The target was the ECF subfamily RNA polymerase sigma-24 factor from Hyphomonas oceanitis, possibly a single domain of it.

Target sequence: MTSDQTPSDRRKRVIEAALIESHQDMFRFLKRKLRNESDAKDVLQEFYVKALSRFADLKDEDRLRGWLSQILRSTIADHFRARARTSKALGTYAAEAALLFDDEEIDFVICACLYKMLPTLNPDYADLIWRADLIGVDRSVIADELGLTENALRVKLHRARRAMRKRLEQTCLTCIEHGFFQCACPGADEMRKRVQSAGLPETSRRSASV

Starting antibody Fv, numbered sequentially along each chain: VH: DVQLQESGPSLVKPSQTLSLTCSVTGDPIRPFAWSWIRKFPGNRLEYMGYVFLFGITNYNPSLKSRISITRDTSKNQYYLDLNSVTTEDTATYYCANGSLTYWGQGTLVTVSA VL: DIVLTQSPATLSVTPGNSVSLSCRASQSIDDELHWYQQKSHESPRLLIKYADKLESGIPSRFRGRGRGTRFRLSINSVETEDFGMYFCQQSEEAFYTFGGGTKLEIK

Predicted complex (target, then binder):
């Protein structure tokens, strides 16, 4: 008998399915473009680790959609830079990336993945992520529409983004080969360790900049 | 300000579909998410689900395929349909925004033969 | 689902005295807990958001505290208008849940 028999268990499975689907969309996109499953896995894992470790760098005025797109773009570029060190044609790095990936495709896949995560958030946070982070409505317009001061909106958006970060963290623990939570693959332990490190608070490092 | 008003029948027979309307006034901006909540006799509250922009819905799994929440953007209304009701569905039904800061007045629906 | 357990179920108090209501969550919800008041024949009204943030227009005799799994609502010097039902609600998960409620009634 599985643990799926209660209403709480069924709801957990619905959330997990949404996160797995989002993860698989990213993986399929990268696999199609890189034509190498191992490379696609590596790029995707690096993307998640960078996103989680840098999440404190996301500024109030940024848009999560564009911010994540930039991280994915830089992760792809780093991948091709590393390949160039093992290739005869060192000058093909930028041309190869431009032929395989354009900014519109990267933005589209990020947007689609975030959109699939929205129903896993509470409706108030999903609304804020949609308005502020996906379609980019001006902050003063959002505050007016919701009857909030701009400071209250800033605090609530921070909470909504923290909830989204939690979903991103859960997503990156998905084993592409064996599903969520329970992979014993050689790389899974490494990935769990990397995610744990990425969850460390950034405040002590940030306070040194004063 | 946003104002919400529930409307619909106060009495529904077992096995029928309970259908309610929430009319939204005051702020013409289409809300991204709107919720239905019900309060049973004995003061227990249950969150039923919500509808997103473009008709995406998220329902309480305990209601399974019995529940449908929809909206009509031309009328600035959203709707609750609850199929195959029993006397256990007798409750006061509220519509509310996503943050549960604006609530309708509530409408009592009794399910009885 | 995150289960919220409120205690006591009923509190009888003489106006002027202070009371404290409890809400316990089945798992950590950090500070994602909110308090509502519902008087007879009225809709719920938000009192406290995020465990300890007083909602605009709510009297300062209301105070919330807590984090994780244990939360309290205090009413200092209860007034006759305070009698009614009090509910806690969590927003940590996509589907909100409510506590069973505490009835505050005149002694």
């Amino acid at each position: 008998m599985t643990s799926d028999q209660t209403p709480s268990d069924r709801r957990k499975r619905v959330i997990e399915a949404a996160l797995i689907e989002s993860h698989q969309d990213m993986f399929r996109f990268l696999k199609r473009k890189l034509r190498n499953e191992s490379d696609a896995k590596d790029v995707l894992q690096e993307f998640y680790v960078k996103a989680l470790s840098r999440f404190a760098d996301l500024k109030d005025e940024d848009r999560l959609r564009g911010w994540l797109s930039q991280i994915l773009r830089s992760t792809i570029a780093d991948h091709f830079r590393a390949r160039a060190r093992t290739s005869k044609a060192l000058g093909t790095y930028a041309a190869e990336a431009a032929l395989l990936f354009d900014d519109e495709e990267i933005d589209f896949v990020i947007c689609a993945c975030l959109y699939k995560m929205l129903p896993t958030l509470n409706p108030d946070y999903a609304d804020l992520i949609w308005r502020a982070d996906l379609i980019g409505v001006d902050r003063s317009v959002i505050a007016d529409e919701l009857g909030l001061t701009e400071n209250a909106l800033r605090v609530k958006l921070h909470r909504a983004r923290r909830a989204m970060r939690k979903r991103l963290e859960q997503t990156c623990l998905t084993c592409i080969e064996h599903g969520f939570f329970q992979c014993a693959c050689p790389g899974a332990d490494e990935m769990r360790k990397r995610v744990q490190s990425a969850g460390l608070p950034e405040t002590s490092r940030r306070s040194a900049s004063v | 300000d946003v104002q919400l008003q529930e409307s619909g029948p106060s009495l529904v027979k077992p096995s029928q579909t309970l259908s309610l309307t929430c009319s939204v006034t005051g702020d013409p901006i289409r809300p991204f998410a709107w919720s239905w909540i019900r309060k049973f006799p004995g003061n227990r509250l249950e969150y039923m689900g919500y509808v997103f922009l473009f008709g995406i819905t998220n329902y309480n799994p305990s209601l399974k395929s019995r529940i449908s929440i929809t909206r009509d953007t031309s009328k600035n209304q959203y709707y609750l349909d609850l199929n195959s009701v029993t006397t256990e569905d007798t409750a006061t039904y509220y519509c509310a925004n996503g943050s549960l800061t604006y609530w309708g007045q509530g409408t009592l629906v009794t399910v009885s033969a | 689902d995150i289960v919220l357990t409120q205690s006591p179920a009923t509190l009888s108090v003489t106006p002027g005295n202070s009371v404290s209501l409890s809400c316990r969550a089945s798992q950590s919800i950090d500070d994602e807990l909110h308090w509502y008041q519902q008087k007879s024949h009225e809709s719920p009204r938000l009192l406290i958001k995020y465990a300890d943030k007083l909602e605009s227009g709510i009297p300062s005799r209301f105070r919330g505290r807590g984090r994780g799994t244990r939360f309290r609502l205090s009413i200092n010097s209860v007034e006759t208008e305070d009698f009614g039902m009090y509910f806690c609600q969590q927003s940590e998960e996509a589907f909100y849940t409510f506590g069973g409620g505490t009835k505050l009634e005149i002694k």

All structures and effects below came from computational prediction, and none was confirmed by experiment.

The first mutant had proline in place of light Asp31 (CDR-L1) and lysine in place of light Tyr50 (CDR-L2). The aspartate had formed a salt bridge with target Arg159, while the tyrosine lay against that arginine and hydrogen-bonded to target Tyr125. Predicted affinity fell sharply from the starting design, which remained the reference. No reliable pose emerged. Removing an acid and adding a base beside Arg159 may have been repulsive, though neither mutation was tested alone.

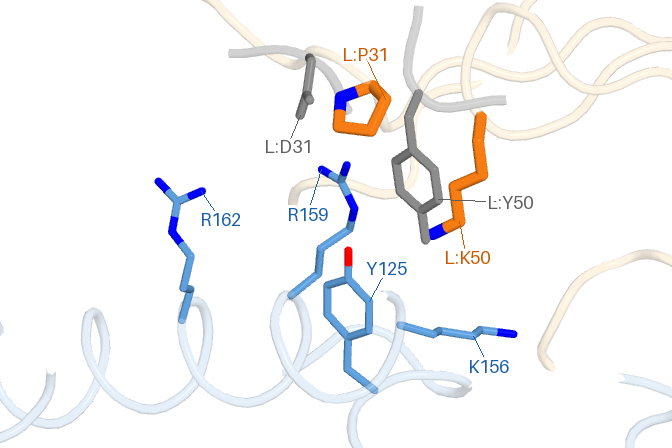
Light Pro31 and Lys50 with target Tyr125 and Arg159, showing old side chains in gray, new ones in orange and target residues in blue. Here and below, any dashes link polar atoms that lie close in one sampled model; the text follows the consensus of the predictions, so the two can differ.

In CDR-H1, histidine went in place of heavy Pro31, which had grazed target Arg131, and lysine in place of heavy Phe32, which had rested on target Trp130. The result was a large predicted loss, and both were dropped. The complex could not be modelled with confidence, so no contacts were available to explain it.

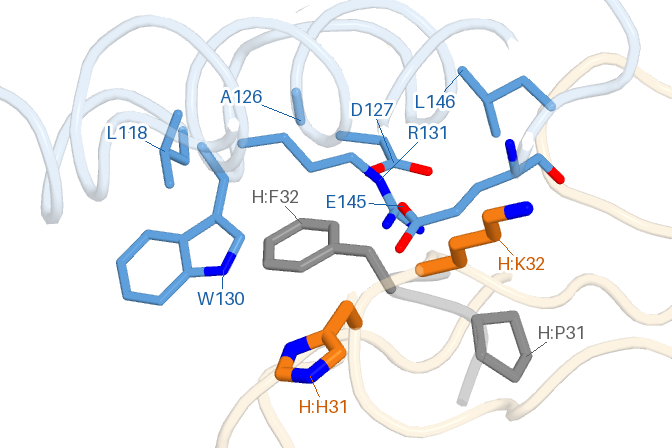
Heavy His31 and Lys32, laid onto the reference pose, near target Trp130 and Arg131.

Histidine in place of heavy Pro31 was then paired with asparagine in place of light Glu93 (CDR-L3), the salt-bridge partner of target Arg11. Predicted affinity rose, and this mutant became the reference. Heavy His31 only brushed target Asp127, Arg131 and Leu146, while light Asn93 settled against target Ile15. Light Asp31 gained a salt bridge to target Arg162, and light Ala94 a backbone hydrogen bond to target Thr120. A better-seated light chain may have outweighed the lost ion pair.

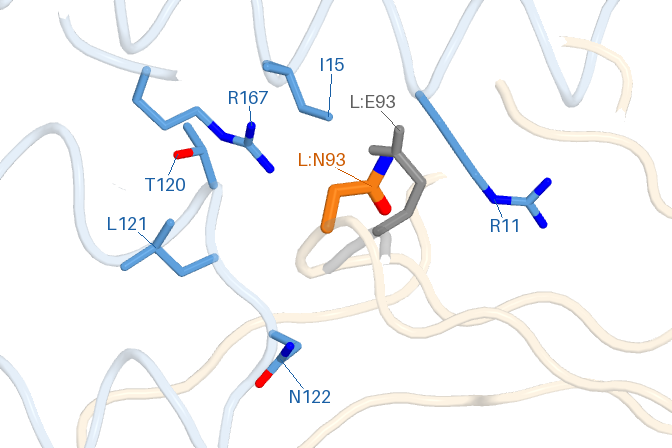
Light Asn93 with target Arg11, Ile15 and Thr120.

Lysine in place of heavy Phe32 was next tried alone, the ring now making only faint contact with target Asp127 and Arg131. Predicted affinity held level, and the phenylalanine stayed. The lysine lay against target Leu146, while heavy Phe52, Ile56 and Ser99 lost some packing. Only light Asn93 separated this mutant from the earlier one with heavy His31 and Lys32, suggesting that the asparagine helped secure the pose.

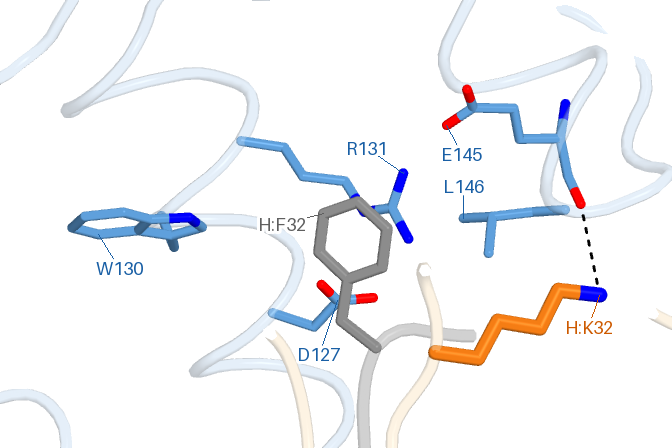
Heavy Lys32 with target Asp127, Arg131 and Leu146.

Another mutant carried proline in place of heavy Ala33 (CDR-H1) and serine in place of heavy Leu53 (CDR-H2). These had leaned on target Pro123 and Trp130, respectively. The predicted effect was positive, and both entered the reference. The proline reached target Asp127 as well as Pro123, and the serine hydrogen-bonded to Asp127. A small hydroxyl probably suited that carboxylate better than leucine, and proline may have stiffened the loop, but their shares could not be separated.

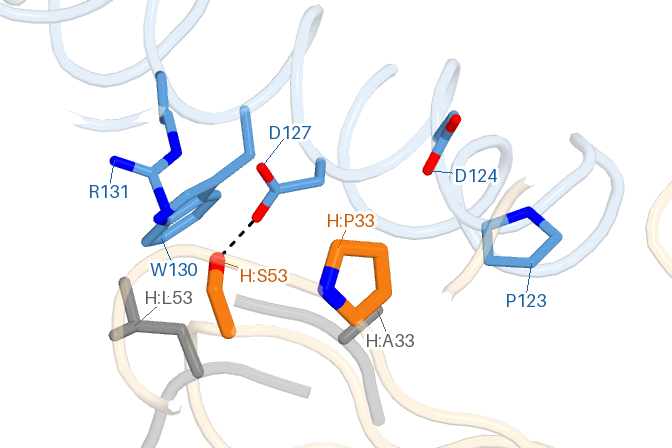
Heavy Pro33 and Ser53 with target Pro123, Asp127 and Trp130.

In CDR-L3, threonine went in place of light Ser91, whose backbone hydrogen-bonded to target Asn122, and asparagine in place of light Phe95, which covered target Arg11, Val14 and Ile15. This mutant was inferior by the score and was set aside. Threonine kept the bond, but asparagine merely skimmed Ile15, and heavy Pro61 lost contact with target Arg10. Uncovering the largely nonpolar helical patch seemed the likelier cost.

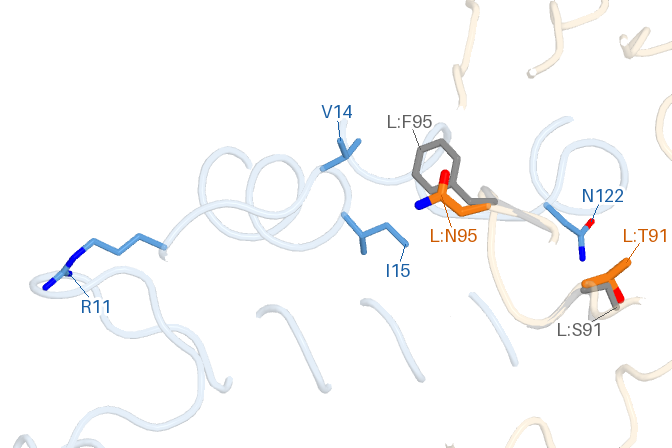
Light Thr91 and Asn95 with target Arg11, Val14, Ile15 and Asn122.

Proline in place of light Phe95 came with histidine in place of light Tyr96, whose ring had sat against target Asn122 and Pro123. Predicted affinity fell steeply, leaving the reference unchanged. The prediction found no dependable binding mode. Replacing both large rings could have removed much of the loop's packing, and proline might also have distorted its backbone.

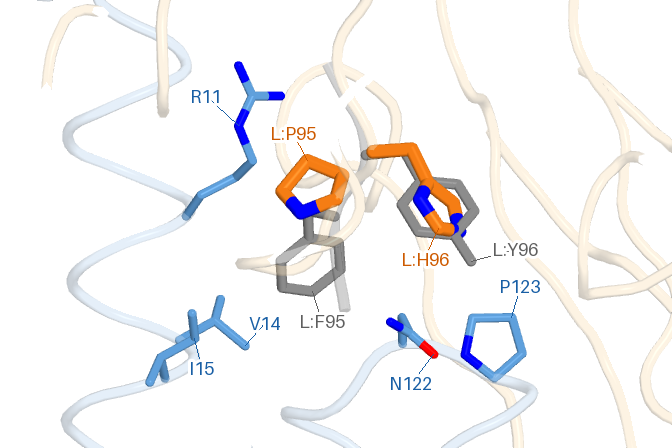
Light Pro95 and His96 with target Arg11, Val14, Ile15, Asn122 and Pro123.

A single CDR-H2 mutation put threonine in place of heavy Phe52, which had touched target Ala126. It brought a predicted gain and was carried forward. Threonine itself scarcely reached target Asp127, but nearby heavy Phe54 gained packing on target Leu118 and Asp127. The smaller residue apparently made room for that ring. The gain came despite the loss of a salt bridge from light Glu32 to target Arg159 and a hydrogen bond from heavy His31 to the backbone of target Glu145.

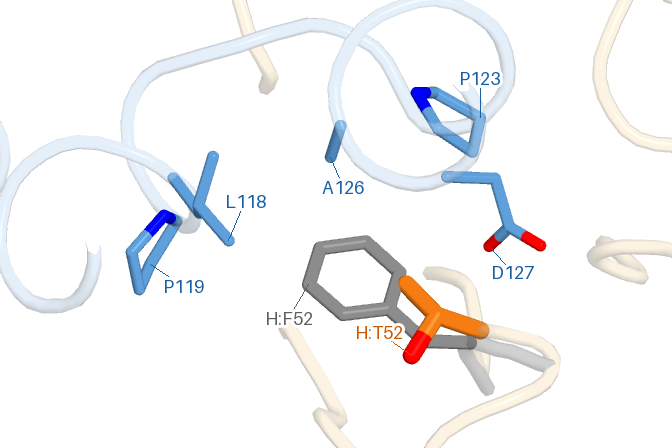
Heavy Thr52 with target Leu118, Ala126 and Asp127.

In the same loop, isoleucine went in place of heavy Tyr50 and tyrosine in place of heavy Ser53. The original tyrosine had hydrogen-bonded to the backbone of target Leu121 and lain on Asn122 and Pro123, while the serine bonded to target Asp127. The predicted effect was strongly negative, and neither was kept. Those hydrogen bonds vanished, with isoleucine touching only Pro123 and the new tyrosine spreading over target Asp127, Trp130 and Arg131. Heavy Pro33 and Phe54 lost packing, as though the added bulk had propped the loops away.

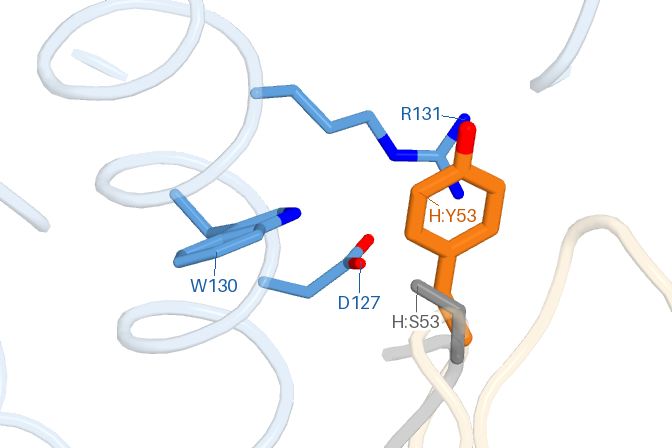
Heavy Tyr53 with target Asp127, Trp130 and Arg131.

Glycine in place of light Ser91 was combined with aspartate in place of light Glu92. The serine had bonded to target Asn122, and the glutamate had formed salt bridges with target Lys166 and Arg167. The predicted effect was neutral, so the reference stood. Glycine preserved the bond, which needed only backbone. The shorter acid lost its salt bridge to Arg167 but kept a backbone bond to it and the pairing with Lys166, which apparently sufficed.

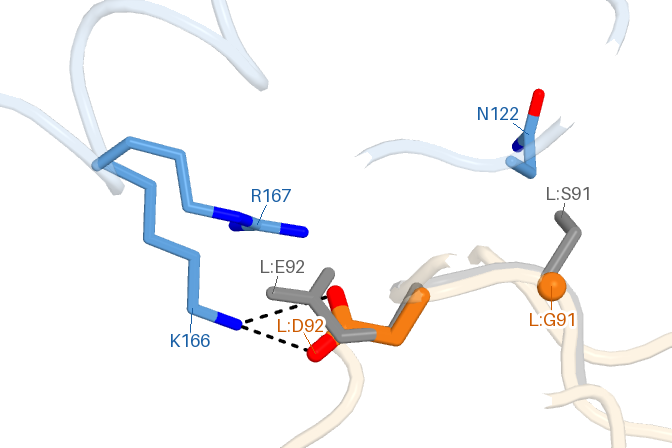
Light Gly91 and Asp92 with target Asn122, Lys166 and Arg167.

Serine was tried in place of light Asp30, a CDR-L1 residue with no consistent target contact. Predicted affinity hardly moved, and the aspartate was retained. The serine just brushed target Lys166, as befitted a position at the rim.

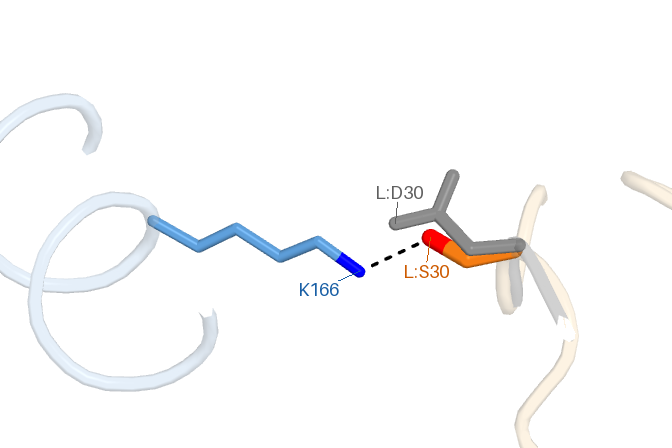
Light Ser30 with target Lys166.

Valine in place of heavy Thr52, which had grazed target Asp127, accompanied tyrosine in place of light Phe95, the ring on target Arg11, Val14 and Ile15. The mutant was equivalent by the score and was not adopted. Valine met target Pro123, heavy Phe54 lost contact with Asp127, and tyrosine covered the same helical patch as before. Both mutations roughly preserved shape, which probably explained the tolerance.

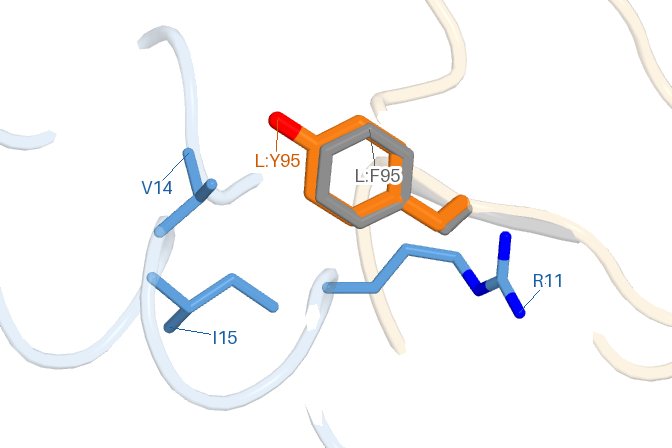
Light Tyr95 with target Arg11, Val14 and Ile15.

Tyrosine then went in place of heavy Phe32, by now resting on target Leu146, and glutamine in place of heavy Tyr50, the partner of target Leu121, Asn122 and Pro123. There was no clear predicted gain or loss, and the reference was kept. The new tyrosine stayed on Leu146, glutamine touched only Pro123, and light Glu32 regained its salt bridge to target Arg159. The Leu121 hydrogen bond thus looked dispensable, so the earlier steep drop more likely arose from heavy Tyr53 or from isoleucine itself.

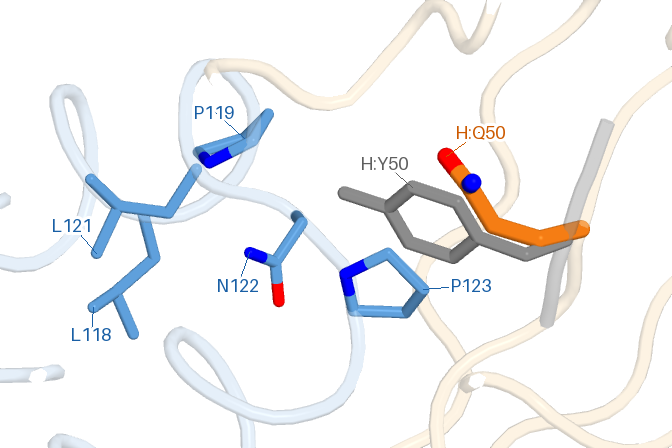
Heavy Gln50 with target Leu121, Asn122 and Pro123.

Tyrosines were placed in CDR-L3, one in place of light Ser91, beside target Asn122, and one in place of light Asn93, on target Ile15. Predicted affinity fell, and both were discarded. Light Tyr91 kept the backbone bond, lay against target Asn122 and Tyr125, and hydrogen-bonded to Asp124. Light Tyr93 left Ile15 for target Arg167 and Gln170. Meanwhile, framework residues heavy Asn60 and light Asp1 lost hydrogen bonds to target Arg11 and the Lys12 backbone, respectively. The rings may have won their contacts by shifting the antibody away from that helix.

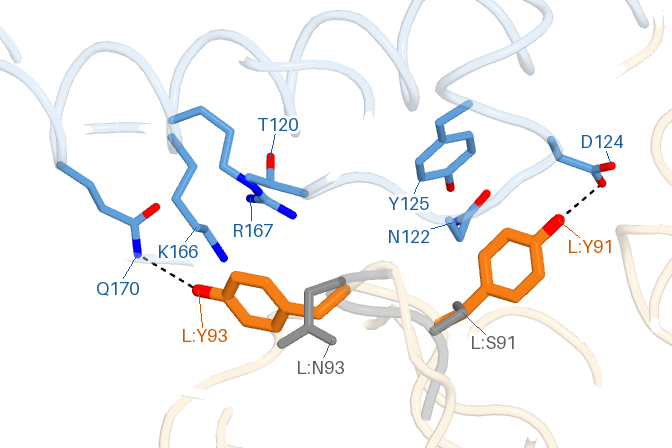
Light Tyr91 and Tyr93 with target Asn122, Asp124, Tyr125, Arg167 and Gln170.

The best design overall carried heavy His31, Pro33, Thr52 and Ser53 with light Asn93. It showed a large predicted gain over the start and a confidently modelled interface.

Its sequence: VH: DVQLQESGPSLVKPSQTLSLTCSVTGDPIRHFPWSWIRKFPGNRLEYMGYVTSFGITNYNPSLKSRISITRDTSKNQYYLDLNSVTTEDTATYYCANGSLTYWGQGTLVTVSA VL: DIVLTQSPATLSVTPGNSVSLSCRASQSIDDELHWYQQKSHESPRLLIKYADKLESGIPSRFRGRGRGTRFRLSINSVETEDFGMYFCQQSENAFYTFGGGTKLEIK

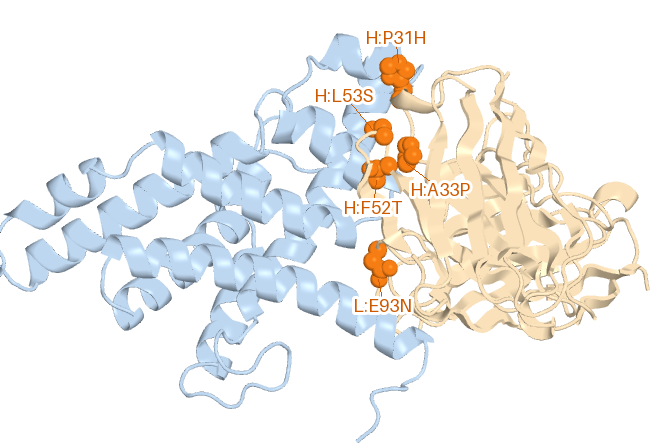
The whole final complex, with the target in pale blue, the binder in pale orange and side chains differing from the start as orange spheres.

On the heavy chain, the predictions favored a small residue at 52, threonine or valine, letting Phe54 reach target Leu118 while lying on Ala126 and Trp130. They also favored Pro33 together with Ser53, covering target Pro123 and hydrogen-bonding to Asp127. Heavy positions 32 and 50 allowed some variation in the improved designs.

On the light chain, they favored an aromatic ring at 95 over target Arg11, Val14 and Ile15, tyrosine at 96 on Asn122 and Pro123, serine or glycine at 91, and asparagine at 93. The best design kept acids at light 31 and 92, facing target Arg159, Arg162, Lys166 and Arg167. The changes to avoid, each seen only within paired mutations, were bulky rings at heavy 53 or light 91 and 93, isoleucine at heavy 50, loss of the ring at light 95, and a shift toward positive charge near target Arg159.